# Reading mutations in a nanobody against HypA

The target is the bacterial hydrogenase maturation factor HypA.

Target sequence: MHEWALAETIIKTSINLTQEKNLSRVKEVYLKIGEIQQIDLEVFDFALKELSKGTILENAKFNFEMFPALLHCNSCGYQWSYKDSLDKLSGEEKEAIHFIPETIHVYIRCPKCGSPDFDIKEGRGVWIKDIK

Starting nanobody: QVQLVESGGGLVQAGGSLRLSCAASRSTFIVDTMGWYRQAPGKQRELVADIKRDGSTNYADSVKGRFTIARDNAKNTAYLQMNSLKPEDTAVYYCNARLLGPVNVILWGQGTQVTVSS

A model of the two together, with the target as the first chain:
Amino acid sequence: MHEWALAETIIKTSINLTQEKNLSRVKEVYLKIGEIQQIDLEVFDFALKELSKGTILENAKFNFEMFPALLHCNSCGYQWSYKDSLDKLSGEEKEAIHFIPETIHVYIRCPKCGSPDFDIKEGRGVWIKDIK
Amino acid sequence: QVQLVESGGGLVQAGGSLRLSCAASRSTFIVDTMGWYRQAPGKQRELVADIKRDGSTNYADSVKGRFTIARDNAKNTAYLQMNSLKPEDTAVYYCNARLLGPVNVILWGQGTQVTVSS
């Protein structure tokens, strides 16, 4: 459901961008996917292929690139890698975050000051990086 | 419809100045970051400078002190002032914008040739 709604928006936006570039044919669409996003790439790829049928994108290849998440402590201003925090967690804690992302505030603390009060500065969203 | 309109390139002697302009045309997107990348023959595309909505800037080390980036948020337009130009600055300069909307989009301009003669 989430993947299908997102894929529909990406197809519509990609068609509009293709028209702006005056492309007669689309060979490739490049997408960036934030590390924090809970996107099932198999479902997403399938949805993109299905929704591209009958459009200028029908035979386009969809390329995915993951990009990292950066955390920012609201108490002390320290900035650090989400991956570094995850690498210190148990398998059970990682699994909890995978299913319920809001639990990152339960298990992850600022490595400098220990505060649970941090934001995700980067690593969210799906971006259309390029269309060729 | 969203597109980037670039202007301002050309040929200039070393030590001279050029000003590049890039406007994001009529858009329902929020223009988050605007900037320039450049690509010289036989080299990879590299960041020159960018500027966020809040005015914070980022510059490549090779251009610090010589180039200044600014933006006019009301016009969704960025400007790159290039002073003390060197032959090494010769490249195609590409405007880049990061747009926020229902889906996020990265746009590239068509590129503007900058040639600095010795």
């Amino acid at each position: 459901m989430h993947e299908w709604a997102l894929a529909e928006t990406i197809i519509k936006t990609s068609i509009n961008l293709t028209q702006e570039k005056n492309l007669s044919r689309v060979k490739e669409v490049y997408l960036k996917i934030g590390e924090i996003q809970q996107i099932d790439l198999e479902v997403f790829d399938f949805a993109l292929k299905e929704l591209s049928k009958g459009t200028i994108l029908e035979n386009a290849k969809f390329n995915f690139e993951m990009f990292p998440a950066l955390l920012h402590c609201n108490s002390c201003g320290y900035q650090w890698s989400y991956k570094d925090s995850l690498d210190k967690l148990s398998g059970e804690e990682k699994e909890a975050i995978h299913f319920i992302p809001e639990t990152i505030h339960v298990y992850i603390r600022c490595p400098k000051c220990g505060s649970p009060d941090f934001d995700i500065k980067e690593g969210r969203g799906v971006w259309i990086k390029d269309i060729k | 419809q969203v597109q980037l309109v670039e202007s301002g390139g050309g040929l200039v002697q070393a030590g001279g100045s050029l000003r590049l302009s890039c406007a994001a045309s009529r858009s329902t997107f929020i223009v988050d970051t605007m900037g320039w990348y450049r690509q010289a023959p036989g080299k990879q595309r590299e960041l020159v400078a960018d500027i966020k909505r809040d005015g914070s800037t980022n510059y490549a080390d090779s251009v610090k002190g010589r180039f200044t980036i600014a933006r006019d948020n009301a016009k969704n337009t960025a400007y790159l002032q290039m002073n003390s130009l060197k032959p090494e600055d010769t490249a195609v300069y590409y405007c880049n914008a990061r747009l926020l909307g229902p889906v996020n989009v990265i746009l590239w301009g068509q590129g503007t040739q900058v040639t600095v003669s010795s």

Residues are numbered sequentially along each chain, not by an antibody scheme. All structures and binding effects here are computed, not measured.

The nanobody sits on the target mainly through CDR3. Its N104 and I106 form backbone hydrogen bonds with the target strand at V126 and I128, and join R98 and L100 around target W127. Binder V103 and V105 reach between that strand and a neighbouring helix, while framework Q1 touches target E20.

Every mutation is in the binder, and each mutant is compared with the baseline, the best design so far.

## F29V, L99I and I106L

Problem: Are these mutations predicted to weaken or strengthen association with the target?

Solution: Weaken it, greatly. No reliable pose emerges. Binder F29 in CDR1 and L99 in CDR3 only graze the target, whereas I106 lies against target W127 and K129. Leucine branches differently and may fit poorly there, but its effect is not isolated.

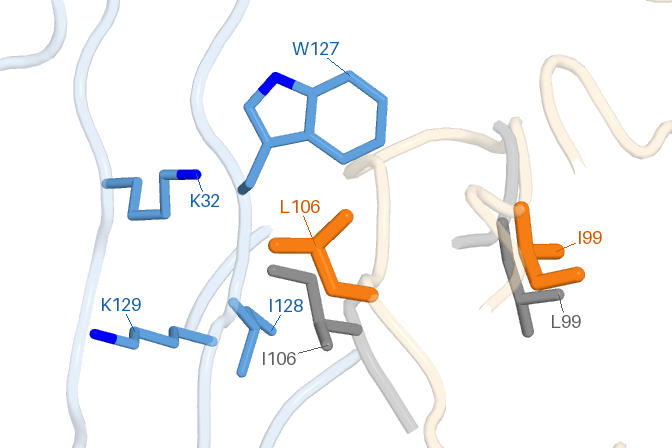
I106L and L99I near target W127, I128 and K129, with old side chains gray, new ones orange and target residues blue. The close-ups each come from a single predicted structure, whose polar contacts are dashed; the text counts only contacts that most of the models share.

## R98W, L99M and N104V

Problem: True or false: this mutant is predicted to bind less well than the baseline.

Solution: True, far less well, and its placement is uncertain. Tryptophan removes a positive charge near target K32 but adds bulk beside target W127, while valine replaces a polar side chain where the backbones pair. Either might disturb the fit.

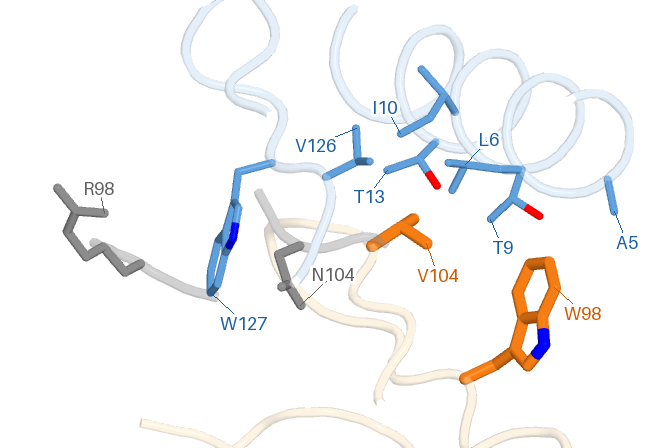
N104V and R98W with target T9, V126 and W127.

## R98A, L100D and I106Y

Problem: Is this combination expected to enhance or reduce affinity?

Solution: Reduce it sharply, with no dependable pose. All three original side chains rest on target W127. Shortening one, charging another and enlarging the third plausibly dismantles the cover over that ring.

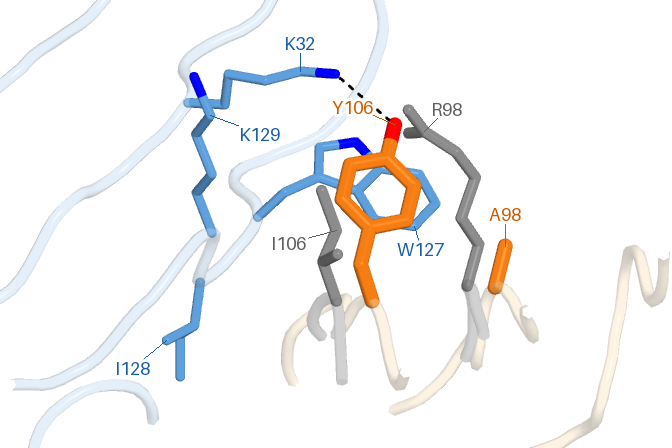
I106Y and R98A with target K32, W127 and K129.

## F29A, V103N and I106L

Problem: In the model, does this mutant weaken or strengthen association?

Solution: It weakens it greatly and cannot be placed with confidence. Binder V103 nestles among target T9, I10, T13 and I128, where a polar amide would probably be costly to bury. The other mutations may contribute too.

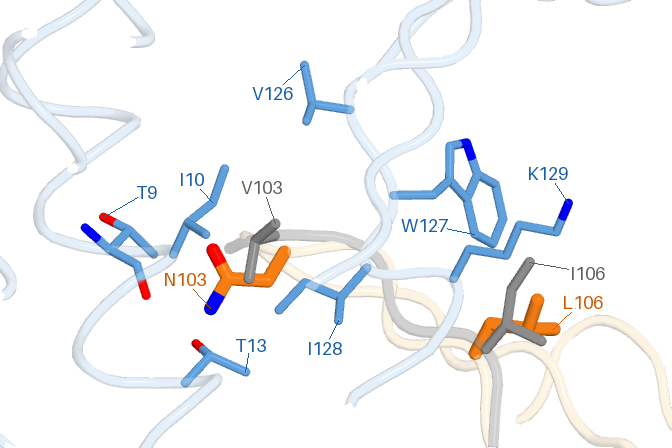
V103N and I106L, laid onto the earlier pose, with target I10, T13 and I128.

## R98K, L100K and V105I

Problem: True or false: predicted binding falls below the baseline's.

Solution: False; it improves, and this becomes the baseline. Both lysines lie against target W127, and position 98 no longer holds a like charge close to target K32. Binder I105 keeps target L17 and I128 as partners, though Q1 loses target E20. Reduced repulsion or fuller packing could explain the gain.

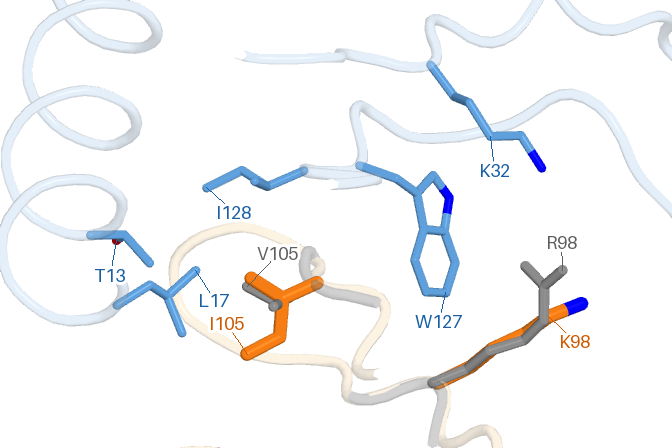
V105I and R98K with target L17, K32, W127 and I128.

## K98E

Problem: Is K98E expected to be affinity-enhancing or affinity-reducing?

Solution: Reducing, so K98 stays. Glutamate reverses the charge yet touches target W127 just as lysine does. The contacts do not explain the loss.

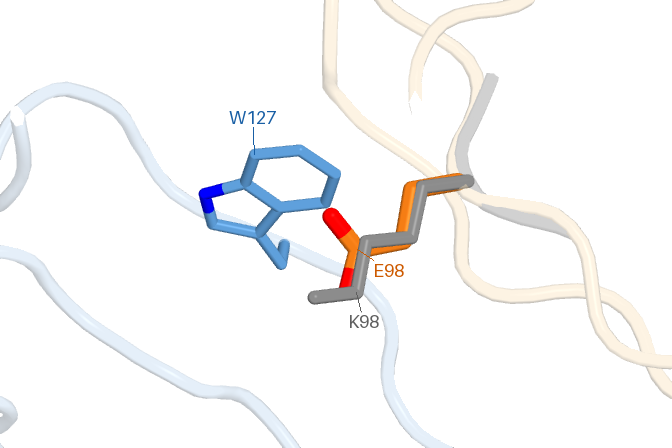
K98E beside target W127.

## K100N, V103I and I106P

Problem: Do these mutations weaken or strengthen the modelled association?

Solution: They weaken it severely, leaving no trustworthy pose. Proline lacks a backbone NH, so it could disrupt the pairing of binder position 106 with target I128. That is a reasonable suspect, although the other changes are not tested separately.

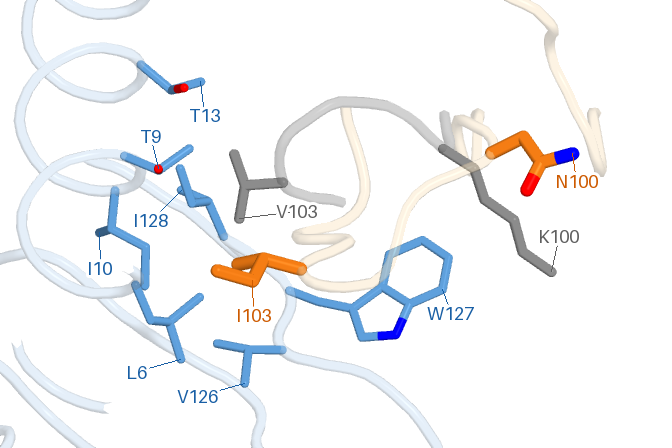
V103I and K100N, laid onto the earlier pose, with target I10, T13 and W127.

## K98E, P102F and V103I

Problem: True or false: this mutant is expected to bind less well than the baseline.

Solution: False; it is predicted to bind better, and all three mutations carry forward. Binder P102 only brushes target T9, but phenylalanine settles against target L6 and T9. Binder I103 keeps valine's partners and E98 stays on target W127, while a salt bridge from binder R26 to target E20 is lost. Since K98E alone is unfavourable, the gain probably comes from added hydrophobic packing at 102, 103 or both.

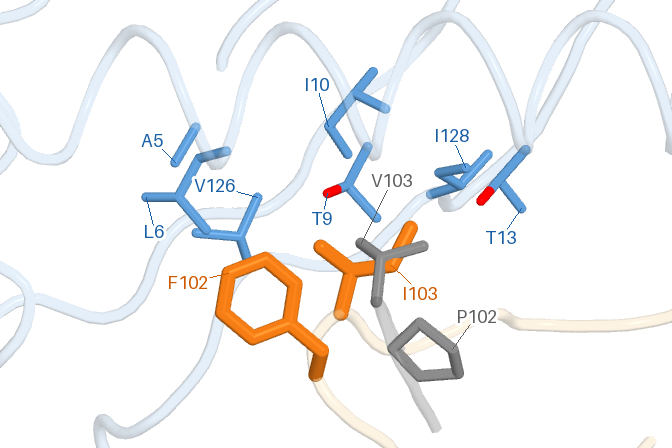
V103I and P102F with target L6, T9, I10 and T13.

## I103L, I105V and L107E

Problem: Should we expect these mutations to enhance or reduce affinity?

Solution: Reduce it greatly; the pose is unresolved. Two isoleucines facing the target helix are reshaped or shortened, including I105, which now contacts target T13 and L17. Glutamate also brings charge to CDR3 position 107, which skims hydrophobic target L17. Any of these could be responsible.

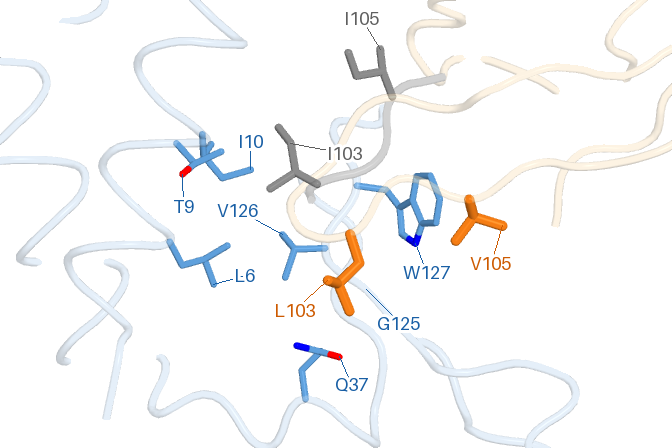
I103L and I105V with target L6, T9 and I10.

## N104W

Problem: Is N104W predicted to weaken or strengthen association?

Solution: Weaken it greatly, with no credible pose. Binder N104 pairs with target V126 and I128 through its backbone, which tryptophan could also do. This single mutation therefore suggests that the side chain matters, perhaps because a large ring is awkward beside target W127.

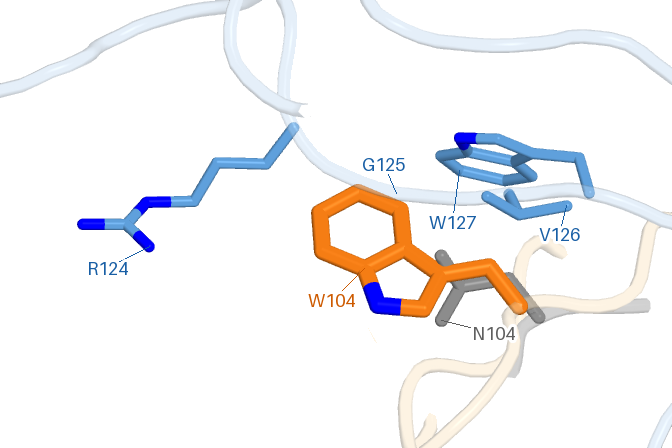
N104W with target G125, V126 and W127.

## T28G

Problem: True or false: with T28G, computed binding is poorer than the baseline's.

Solution: False; it is better, and G28 is kept. Neither residue makes a lasting target contact at this CDR1 position. However, binder R26 regains its salt bridge to target E20, and framework Q3 meets target K21. Glycine's flexibility may let the loop settle more favourably.

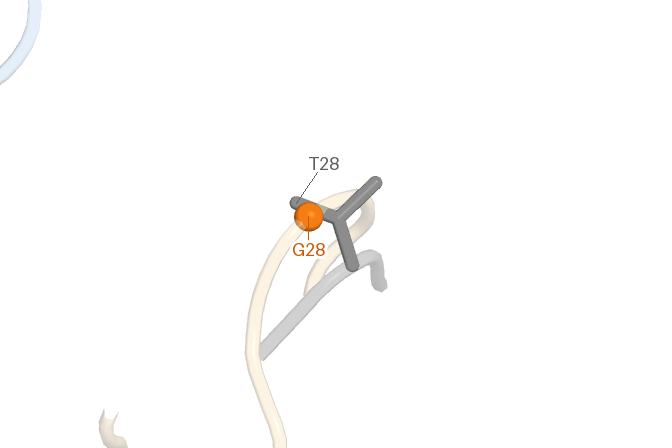
T28G, with no target residue close enough to draw.

## I30T, M34L and K100L

Problem: Is this set expected to be affinity-enhancing or affinity-reducing?

Solution: Enhancing, giving a new baseline. CDR1 positions 30 and 34 have no consistent target contact before or after. Restored L100 offers target W127 an uncharged, hydrophobic partner, and binder Q3 trades its contact with target K21 for a hydrogen bond to target E20. No one mutation can take the credit.

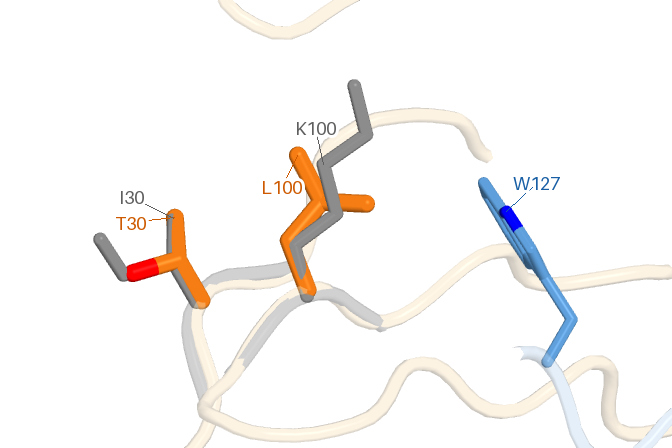
K100L and I30T with target W127.

## I106V

Problem: Does I106V weaken or strengthen the predicted association?

Solution: It weakens it greatly. The pose shifts, and position 106 loses both its packing on target W127 and K129 and its backbone bond to target I128. Binder Q3 loses its hydrogen bond to target E20, and I105 leaves target T13. One carbon of isoleucine appears to help hold the whole arrangement.

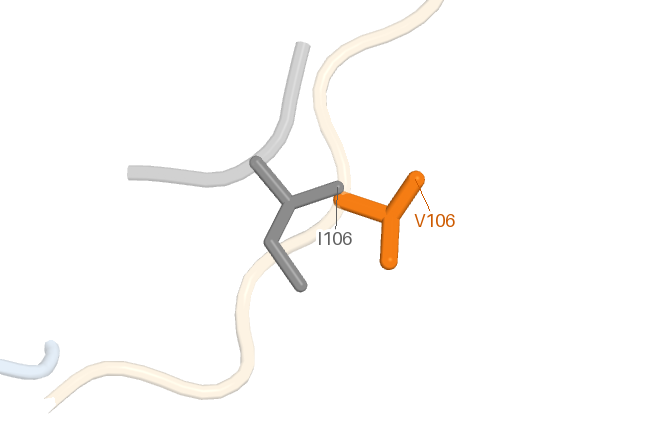
I106V, with the old binder laid onto the new pose and no target residue near enough to draw.

## L100N, F102Y and I103L

Problem: True or false: modelled binding is weaker for this mutant.

Solution: True, much weaker, and the binder moves. Its N100 only skims target W127, Y102 loses phenylalanine's hold on target A5, L6 and T9, and L103 retains only target I10 and T13. The bond from binder Q3 to target E20 also goes. Added polarity and altered branching seem ill suited to these largely nonpolar surfaces.

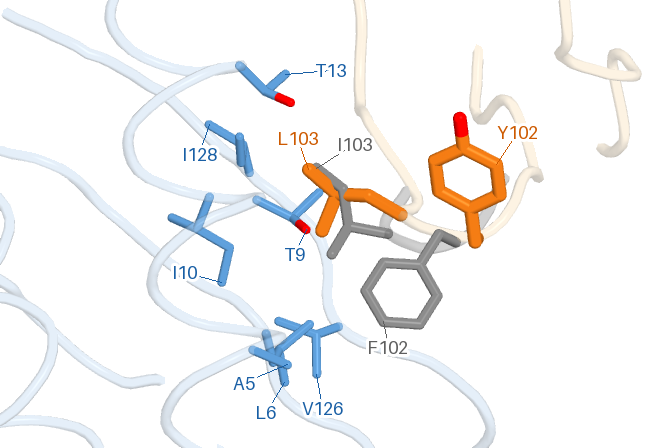
I103L and F102Y with target A5, L6, T9, I10 and T13.

## F102Y, I103V and N104L

Problem: Is the expected effect affinity-enhancing or affinity-reducing?

Solution: Strongly reducing, without a convincing pose. Valine serves at 103 in earlier baselines, so suspicion falls more on tyrosine's hydroxyl near the target helix or leucine at the paired strand. The effects cannot be separated.

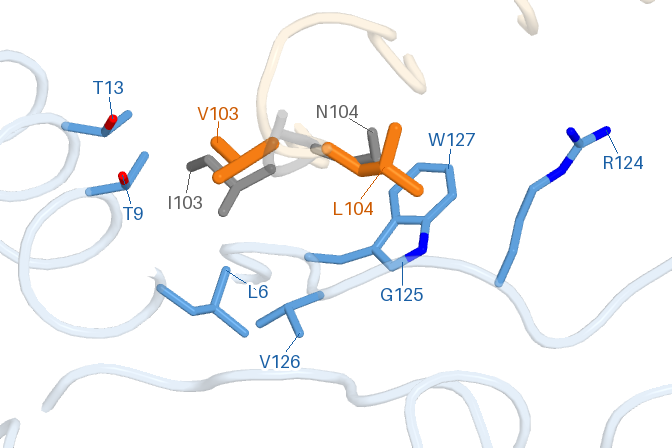
I103V and N104L with target T9, T13, V126 and W127.

## R26F, N104W and I106W

Problem: Are these mutations computed to weaken or strengthen association?

Solution: Weaken it greatly. Both tryptophans keep the backbone bonds and touch target W127. Binder F26 trades the salt bridge with target E20 for packing on target T13 and L17, while binder V2 gains target L17 and E20, and Q3 loses E20. The lost polar contacts may matter, as may N104W, which is unfavourable alone.

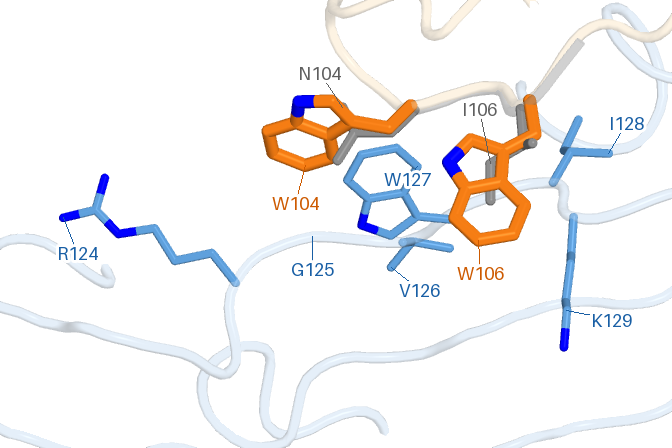
N104W and I106W with target G125, W127, I128 and K129.

## What this target wants

The best design is the baseline reached with I30T, M34L and K100L. It carries T28G, I30T, M34L, R98E, P102F, V103I and V105I relative to the start, and is predicted to bind far better, with a confidently modelled interface.

Final nanobody: QVQLVESGGGLVQAGGSLRLSCAASRSGFTVDTLGWYRQAPGKQRELVADIKRDGSTNYADSVKGRFTIARDNAKNTAYLQMNSLKPEDTAVYYCNAELLGFINIILWGQGTQVTVSS

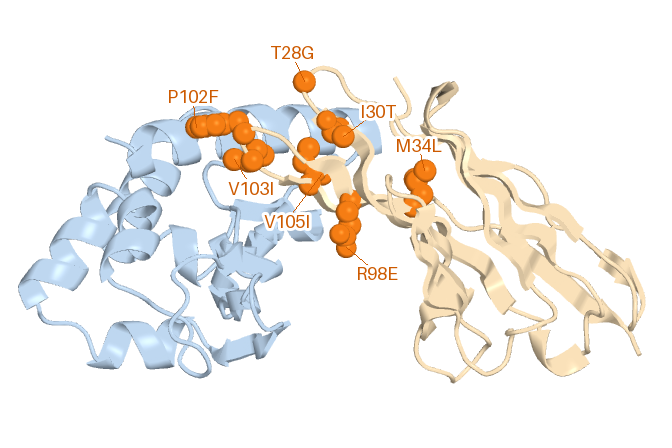
The final complex, target pale blue and binder pale orange, with side chains that differ from the start as orange spheres.

The predictions favor a CDR3 that pairs its backbone with target V126 and I128, using asparagine at 104 and isoleucine at 106. Against the target helix, they favor hydrophobic side chains: phenylalanine at 102 and isoleucines at 103 and 105, although these arrive in combinations. Binder positions 98 and 100 cover target W127 and tolerate some variety, ending as glutamate and leucine. At the edge, they favor glycine at 28, with binder R26 and Q3 making polar contacts to target E20.

The clearest changes to avoid are tryptophan at 104 and valine at 106. Other replacements at those positions, tyrosine at 102, and leucine or asparagine at 103 appear only in combinations predicted to bind far worse, so they warrant caution too.